# Side-chain swaps in a minibinder against a DUF3368 domain-containing protein

The target was a DUF3368 domain-containing protein from Gammaproteobacteria.

Target sequence: MKRTVLAIPDSGPLISLGVADRLELLLKLDMPIYIVDQVLYECTSDLTKLGARAIVDLVENHPDVVHVDETFVGKAAKIERESGVNKRHRGLGEAAIAEFFANIDDKIDPSEPVLILFEDSDIRRINAFIQGNAHLLSTKALLVGMEECSLIESAEVIWQSIINAGRKPSEKIIDQSSPYSAESSSWKPPQVT

Starting minibinder: QLTKEEFVKMFYEELDEINKAEDDDDDDDDDDDDDGYISARQLALYKRLIKFIKMGQKFFESQ

Folding the sequences together gives this model.
């Protein structure tokens, strides 16, 4: 029943909102946003990609709300890139989020749930990486929830903007507490004043 | 004594093992509706990776 106290977006939701030019919706969550370094790298390493500049602008223009945290995973990935190894490794962003979450007690009380935003990852994989008090919300579930609470007029319009920009995000509506949470409930967006 | 590069290599070996185990366990064969649960082996691999990440944090902080 407790509301989430901060949000940790994966790259999928960041890119989808970026290409739709709707990153301001993250600011409507009314909570701090923590983007781990590896996720930011994945979103912004090539600024010619659609949405990448918008994500940079989100981080640069909102320093009181949007925070970028360094991780061992992100440093390890950087070391590998600089050594000339050109190997793709699946799951680096997720591992960096898991690292951040494993240290979350430095920022919040363990009884306070955090919001994890993701898009295409297997929920079983997310639950294995995020072993703690979290609420898991897919991109589509975020938009639907914001519409239901009148924070936006239409989730479908934004969803179509994402698709029309060339993305193929998962249509799954995932809105659930992690299995390690004390309660199971649907996400409660901030109230419209 | 391990260098940063050797520690990074070990981290990637752990991550690759998880990804290989997931690829070998292709889950479309007889799935019913137990979304959110993984095998005990896969869970152990993820827990081992998290422990390794924490060791990496401490190693890098000692620099």
């Amino acid at each position: 029943m407790k509301r989430t106290v901060l949000a940790i977006p994966d790259s999928g939701p960041l890119i989808s909102l970026g290409v739709a030019d709707r990153l301001e919706l993250l600011l409507k969550l009314d909570m701090p946003i923590y983007i781990v370094d590896q996720v930011l790298y994945e979103c912004t390493s090539d600024l010619t990609k659609l949405g990448a500049r918008a994500i940079v602008d989100l981080v640069e223009n909102h320093p009181d709300v949007v925070h970028v945290d360094e991780t061992f995973v992100g440093k390890a990935a950087k070391i590998e890139r600089e050594s000339g190894v050109n190997k793709r490794h699946r799951g680096l962003g997720e591992a960096a989020i898991a690292e951040f979450f494993a240290n979350i007690d430095d920022k919040i009380d363990p009884s306070e749930p955090v919001l994890i935003l993701f898009e295409d990852s297997d929920i079983r994989r997310i639950n294995a990486f995020i072993q703690g008090n979290a609420h898991l919300l897919s991109t589509k579930a975020l938009l639907v929830g914001m519409e239901e609470c009148s924070l936006i007029e239409s989730a479908e319009v934004i969803w179509q903007s994402i698709i029309n920009a060339g993305r193929k995000p998962s249509e799954k509506i995932i809105d659930q507490s992690s299995p390690y949470s004390a309660e199971s409930s649907s996400w409660k967006p901030p109230q419209v004043t | 004594q391990l260098t940063k590069e050797e520690f990074v290599k070990m981290f990637y070996e752990e991550l690759d093992e998880i990804n290989k185990a997931e690829d070998d366990d292709d889950d479309d064969d007889d799935d019913d509706d137990d979304d959110g649960y993984i095998s005990a082996r896969q869970l152990a691999l993820y827990k081992r990776l998290i422990k390794f990440i924490k060791m990496g944090q401490k190693f890098f902080e000692s620099q």

All structures and binding outcomes described here were predicted by computer, not measured.

## V8L, Y12K and Y46M

In the binder's first helix, Val8 rested against the target's Ala76 and Ile79, while Tyr12 hydrogen-bonded to target Glu80 and touched His89 and Leu92. In the second helix, Tyr46 hydrogen-bonded to target Arg125 and lay against Ala128 and Phe129.

Together, the swaps were predicted to be very harmful, and the starting design was retained. The variant could not be placed reliably on the target, so its contacts offered no explanation. Methionine lacks tyrosine's ring and hydroxyl, lysine adds a charge, and leucine needs more room than valine; any of these could have mattered.

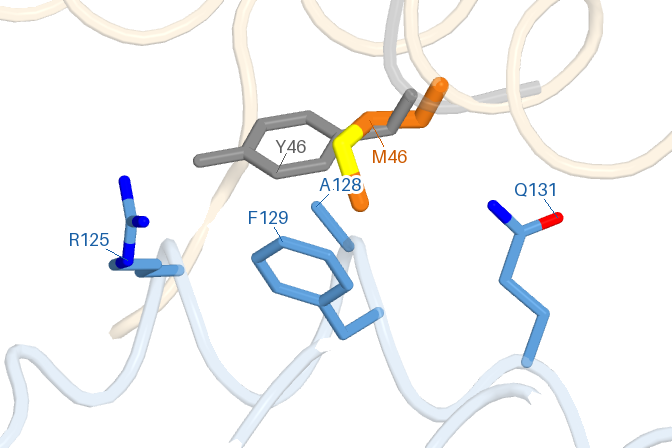
The Y46M swap, with the variant laid onto the earlier pose, showing the old side chain in gray, the new in orange, and target Arg125, Ala128, Phe129 and Gln131 in blue. Throughout, dashed lines are the polar contacts of just the one model drawn; only those that persist from model to model count as bonds in the text.

## D23E, I38W and F60Y

Binder Asp23 formed a salt bridge with target Arg90, and Ile38, in the binder's loop, touched target Arg124 and Ala128. Near the end of the binder's second helix, Phe60 lay against target Phe72, Lys75 and Ile79.

This combination was also predicted to be very harmful and was dropped. No trustworthy pose emerged. Tryptophan's bulk or a new hydroxyl in the largely nonpolar surroundings of Phe60 might have been responsible, but the swaps were not tested separately.

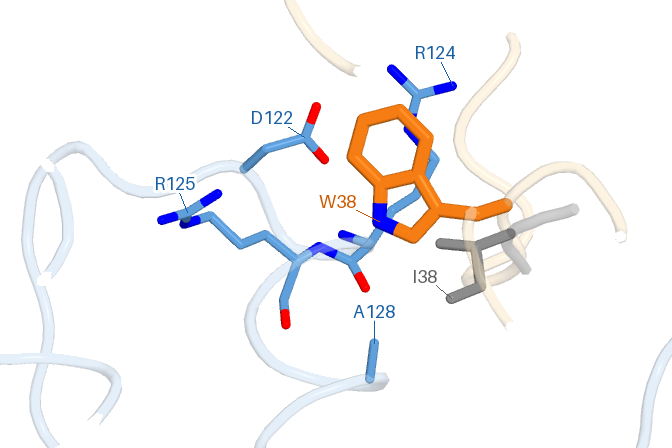
The binder's I38W swap, shown with target Asp122, Arg124, Arg125 and Ala128.

## Y12L and I18V

Both swaps fell in the binder's first helix. Tyr12 touched target Glu80, His89 and Leu92, with a hydrogen bond to the glutamate, whereas binder Ile18 had no consistent contact with the target.

The pair was predicted to be helpful, and this variant became the best design so far. Leu12 stayed against target Glu80 and His89 without the hydrogen bond, and both it and binder Phe11 lost touch with target Leu92. The hydrogen bond thus appeared dispensable, although the contacts did not explain the gain. Leucine may have fitted more easily, or Val18 may have adjusted the binder's own packing.

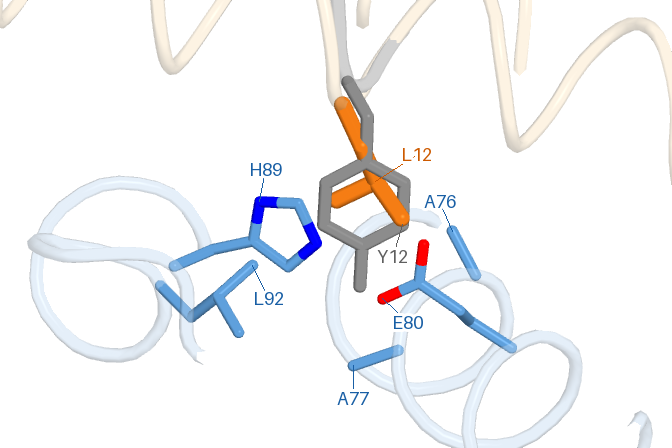
The binder's Y12L swap among target Ala76, Ala77, Glu80, His89 and Leu92.

## F11Y and F60L

These binder phenylalanines met the same target helix. Phe11 sat against its Phe72, Val73 and Ala76, and Phe60 against its Phe72, Lys75 and Ile79.

Replacing both was predicted to be very harmful, so neither swap was kept. Tyr11 had the same neighbors as before, but Leu60 reached only target Phe72. The smaller side chain probably left part of the helix uncovered, though burying the hydroxyl of Tyr11 among nonpolar groups could also have been costly.

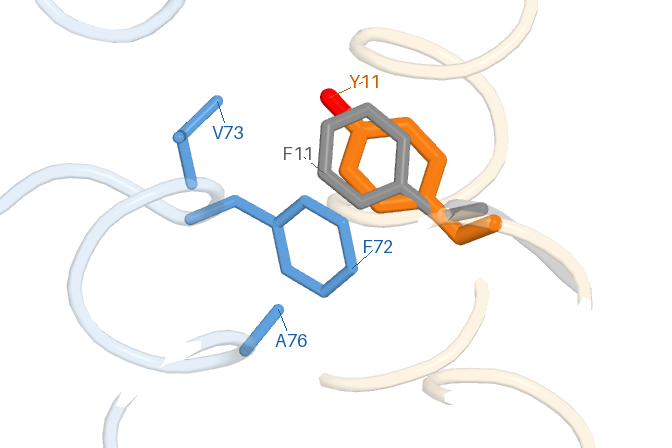
The binder's F11Y swap beside target Phe72, Val73 and Ala76.

## F7V, D26A and Q57R

In the binder's first helix, Phe7 touched target Phe72 and Asp26 only grazed target Arg124. In the second, Gln57 hydrogen-bonded to target Glu99.

These swaps were predicted to be helpful, and they joined Y12L and I18V in the best design so far. Arg57 formed a salt bridge with Glu99 and also reached target Phe72 and Asn103. Val7 still touched Phe72, while Ala26 had no lasting contact. Elsewhere, binder Phe11 regained target Leu92, and binder Lys4 lost target Ile79. A long, positive side chain facing an acidic residue offered the likeliest explanation, although the other swaps may have contributed.

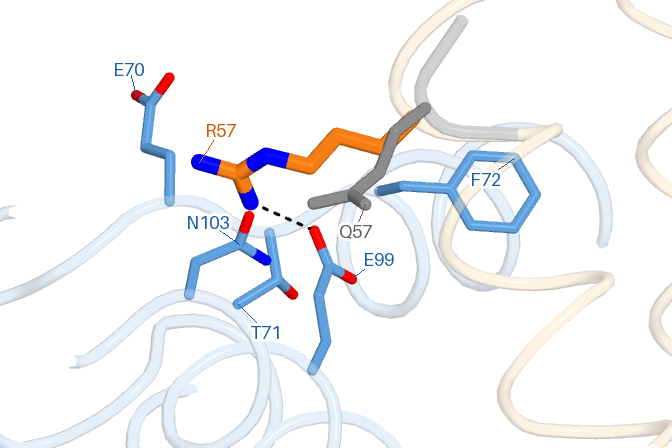
The binder's Q57R swap with target Glu70, Thr71, Phe72, Glu99 and Asn103.

## L12F, E22A and A40P

Binder Leu12 lay against target Glu80 and His89, and binder Glu22 formed a salt bridge with target Arg125. Ala40, early in the binder's second helix, had no regular target partner.

The changes were predicted to be harmless, but brought no gain and were not kept. Phe12 additionally reached target Ala76, Ala77 and Leu92, whereas Ala22 hardly met Arg125. Binder Asp16 lost its hydrogen bond to His89, and binder Arg57 lost target Phe72. Broader packing may have offset these losses, or none of the changes mattered much.

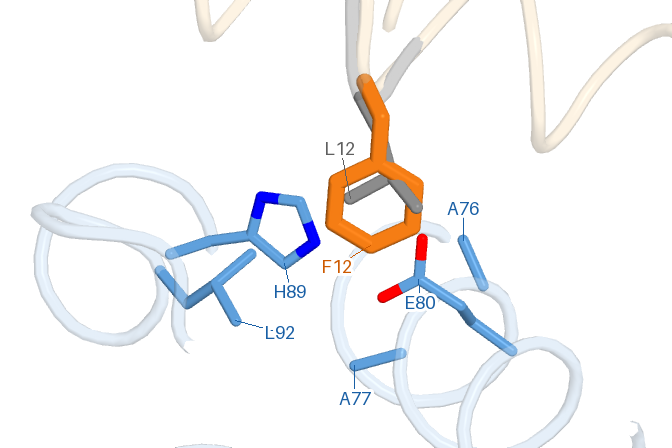
The binder's L12F swap among target Ala76, Ala77, Glu80, His89 and Leu92.

## E22L, D34G and Y37A

This variant replaced binder Glu22, the salt-bridge partner of target Arg125, along with the binder's loop residues Asp34 and Tyr37, which only brushed target Arg124.

The predicted effect was neutral, and the best design so far stood. Leu22 made only slight contact with Arg125, Gly34 had no stable partner, and Ala37 skimmed target Arg124 and Asn127. Binder Phe11 and Arg57 lost target Leu92 and Phe72, respectively. As in the previous variant, the Glu22 salt bridge seemed expendable, perhaps because water competes well for exposed charges.

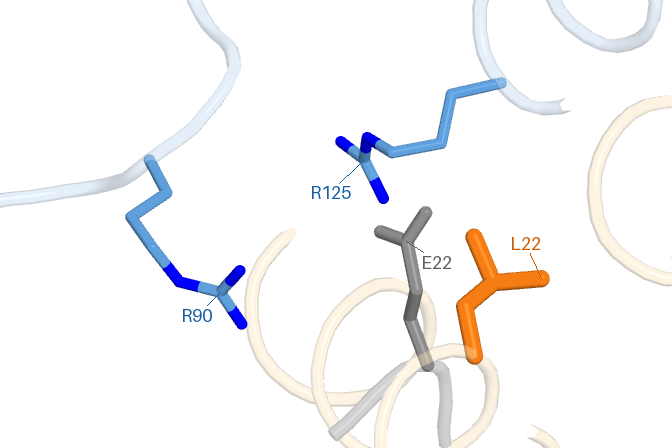
The binder's E22L swap near target Arg90 and Arg125.

## I38P and L43Q

In the best design so far, the loop residue Ile38 lightly touched target Arg124 and Ala128. Leu43, in the binder's second helix, just reached target Gln131.

This pair was predicted to be harmless, with no advantage, and was left out. Pro38 settled against target Asn127 and Ala128. Gln43 made a backbone hydrogen bond with Gln131 and also hydrogen-bonded to target Tyr180, while binder Ile50 gained contact with target Ala98. The new polar contacts may merely have replaced bonds to water.

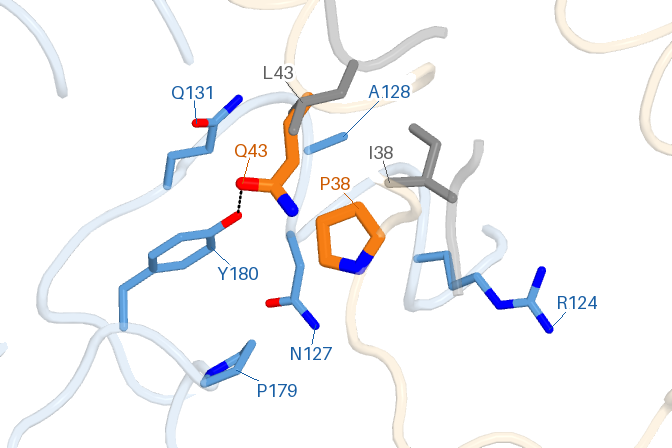
The binder's I38P and L43Q swaps with target Arg124, Asn127, Ala128, Gln131 and Tyr180.

## N19E, I53Q and F60V

Asn19, in the binder's first helix, hydrogen-bonded to the backbone of target Arg90 and to Arg125. In the second helix, Ile53 touched target Val73 and Glu99, and Phe60 covered target Phe72, Lys75 and Ile79.

The swaps were predicted to be very harmful and were discarded. Glu19 formed a salt bridge with Arg125 but lost the hydrogen bonding to Arg90. Gln53 hydrogen-bonded to Glu99 but left Val73, and Val60 retained only Phe72. Binder Val7, Phe11 and Arg57 also lost contacts, although Lys4 regained target Ile79. The new polar interactions apparently could not make up for what was lost, but no single swap could be blamed.

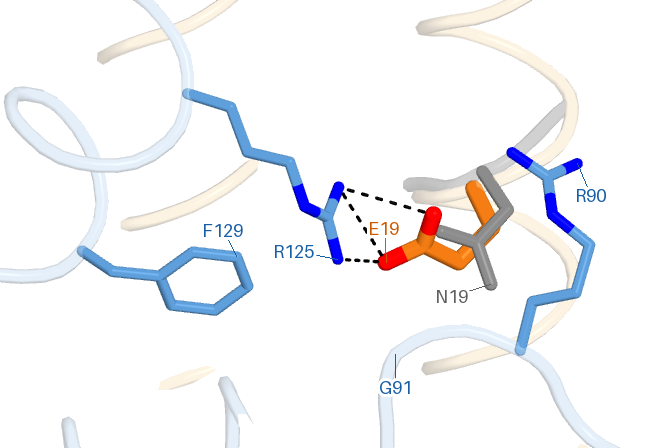
The binder's N19E swap with target Arg90, Gly91, Arg125 and Phe129.

## E5F and L43G

Both binder residues lay at the fringe of the interface, with Glu5 grazing target Ile79 and Leu43 grazing target Gln131.

The variant was predicted to bind about as well as before and was not adopted. Phe5 only skimmed target Ile79 and Ser83, Gly43 remained marginally in touch with Gln131, and binder Arg57 lost target Phe72. Side-chain size probably mattered little where contact was so slight.

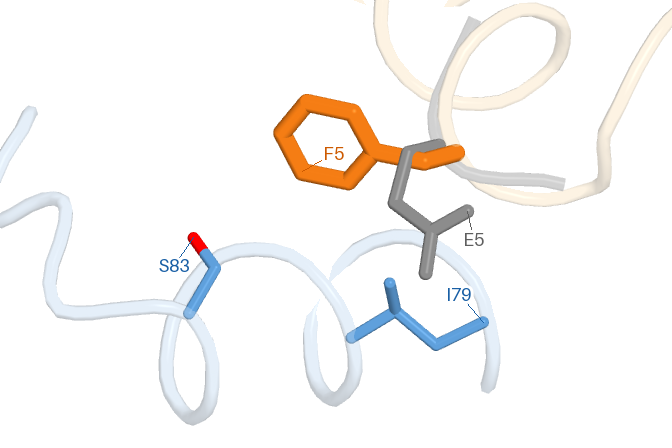
The binder's E5F swap near target Ile79 and Ser83.

## E5D, D23Y and D34E

Of these acidic binder residues, Asp23 formed a salt bridge with target Arg90. Glu5 and Asp34 made glancing contact with target Ile79 and Arg124, respectively.

Changing them was predicted to be harmless but no better, and the swaps were set aside. Asp5 still brushed Ile79, while Tyr23 and Glu34 had no persistent contacts. Binder Asn19 lost a backbone hydrogen bond with Arg90, but binder Glu22 gained a salt bridge to that arginine, possibly standing in for Asp23.

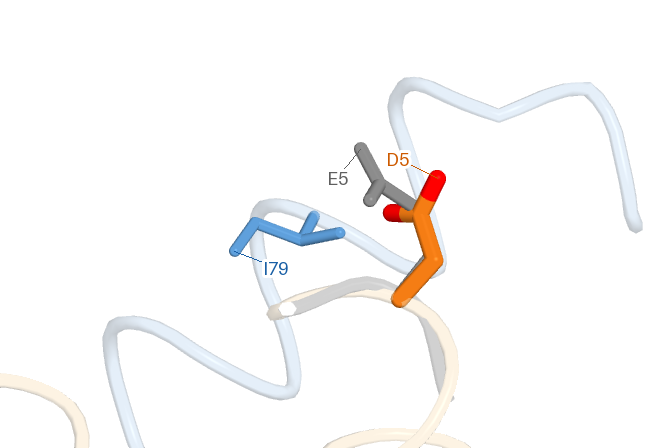
The binder's E5D swap beside target Ile79.

## L12K, D23I and D31Y

Binder Leu12 rested against target Glu80 and His89, and binder Asp23 paired with target Arg90. Asp31, in the binder's loop, had no consistent partner.

This set was predicted to be harmful and was rejected. Lys12 kept leucine's neighbors and even added a salt bridge to Glu80, while Ile23 and Tyr31 made no lasting contact. Around Arg90, binder Glu22 and Asn19 changed as in the previous variant, and binder Arg57 lost target Phe72. Because those shifts had been tolerated before, suspicion fell on Lys12, whose charge may have been costly to bury. Effects of Ile23 or Tyr31 could not be excluded.

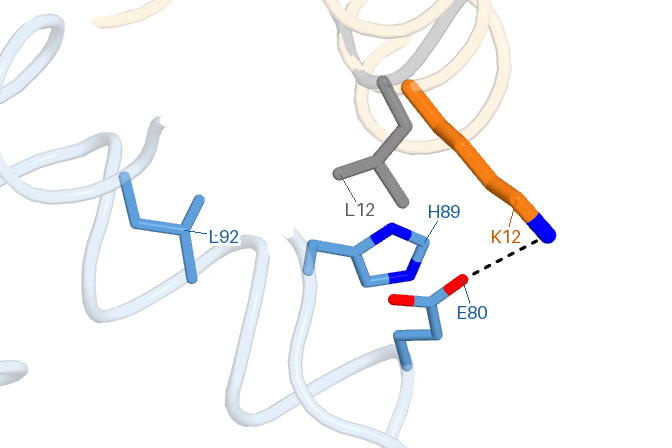
The binder's L12K swap with target Glu80, His89 and Leu92.

## A21Q and K47D

Ala21, in the binder's first helix, had no regular contact with the target. Lys47, in the second, lightly touched target Gln131.

Predicted binding was essentially unchanged, so these harmless swaps were not carried forward. Gln21 found no partner, and Asp47 hydrogen-bonded to Gln131. Binder Asp34 gained a salt bridge with target Arg124, while binder Arg57 lost target Phe72. Extra polar contacts at this edge again seemed to be worth little.

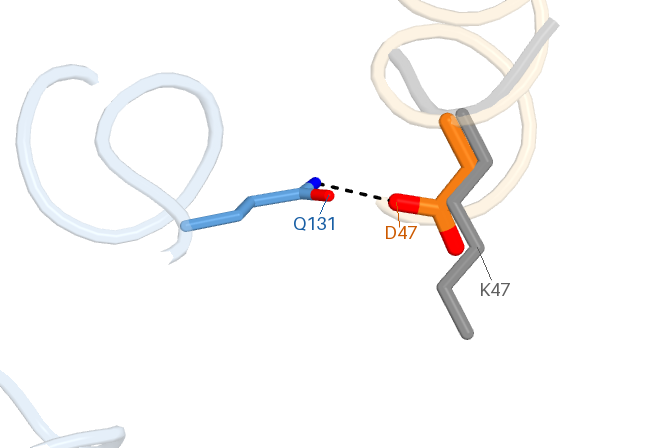
The binder's K47D swap beside target Gln131.

## D34Y and L49M

Asp34, in the binder's loop, brushed target Arg124, while Leu49, in its second helix, leaned on target Phe129.

The pair was predicted to be harmless, without displacing the best design so far. Tyr34 still only grazed Arg124, Met49 preserved the contact with Phe129, and binder Arg57 lost target Phe72. Flexible, nonpolar methionine plausibly did the same job as leucine against the aromatic ring.

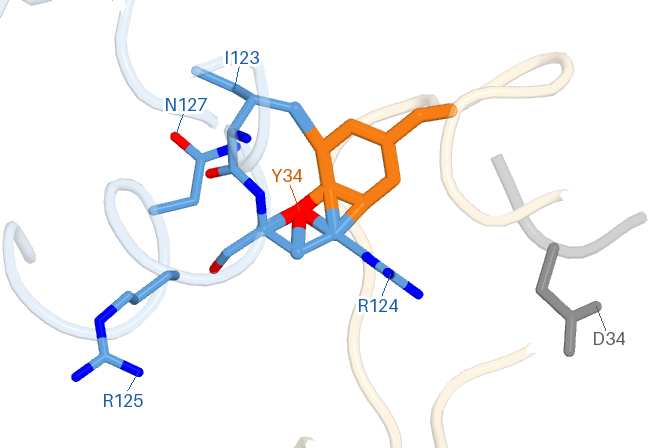
The D34Y swap, with the old binder laid onto the new pose, near target Ile123, Arg124, Arg125 and Asn127.

## K54Q and G56P

Both positions lay within the binder's second helix, where Lys54 just reached target Ala102 and Gly56 just reached target Phe72.

These swaps were predicted to be very harmful and were not kept. No reliable pose was available to show why. Proline lacks the backbone NH needed for helical hydrogen bonding, so Pro56 may have distorted the stretch carrying binder Ile53, Arg57 and Phe60. A contribution from K54Q remained possible.

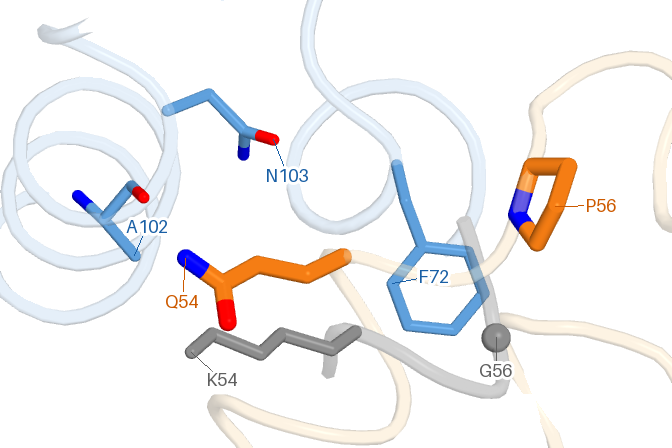
The binder's K54Q and G56P swaps, with the variant laid onto the earlier pose, near target Phe72, Ala102 and Asn103.

## The final design

The best design overall carried F7V, Y12L, I18V, D26A and Q57R. It was predicted to bind far better than the starting design, and its interface was modelled with confidence.

Final sequence: QLTKEEVVKMFLEELDEVNKAEDDDADDDDDDDDDGYISARQLALYKRLIKFIKMGRKFFESQ

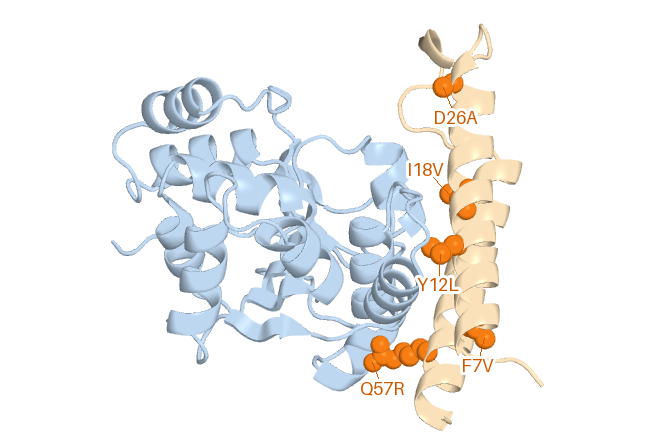
The whole final complex, with the target in pale blue, the binder in pale orange, and the side chains that differ from the start as orange spheres.

## What the predictions favored against this target

The predictions favored nonpolar cover for target Phe72, Val73, Ala76, Ile79 and Leu92, supplied by binder Val7, Val8, Phe11, Leu15, Ile53 and Phe60. Every variant that replaced Phe60 fared far worse, although each carried other swaps. Binder position 12 accepted leucine or phenylalanine, whereas both variants with lysine there lost ground. A second patch, around target Phe129, was covered by binder Tyr46, Leu49 and Ile50, with methionine tolerated at position 49.

Among polar contacts, the favored design placed binder Arg57 against target Glu99 and kept binder Asn19 hydrogen-bonded to target Arg90 and Arg125. Binder Asp16 engaged target Lys87 and His89. The acids at binder positions 22 and 23 could each be replaced, but were never removed together.

Extra polar contacts near target Gln131 brought no predicted gain. The changes to avoid, judging from swaps made in combination, were shrinking or adding polarity to the binder's main nonpolar side chains at positions 11, 53 and 60, replacing Asn19 or Tyr46, putting lysine at position 12 or tryptophan at 38, and placing proline deep within the second helix.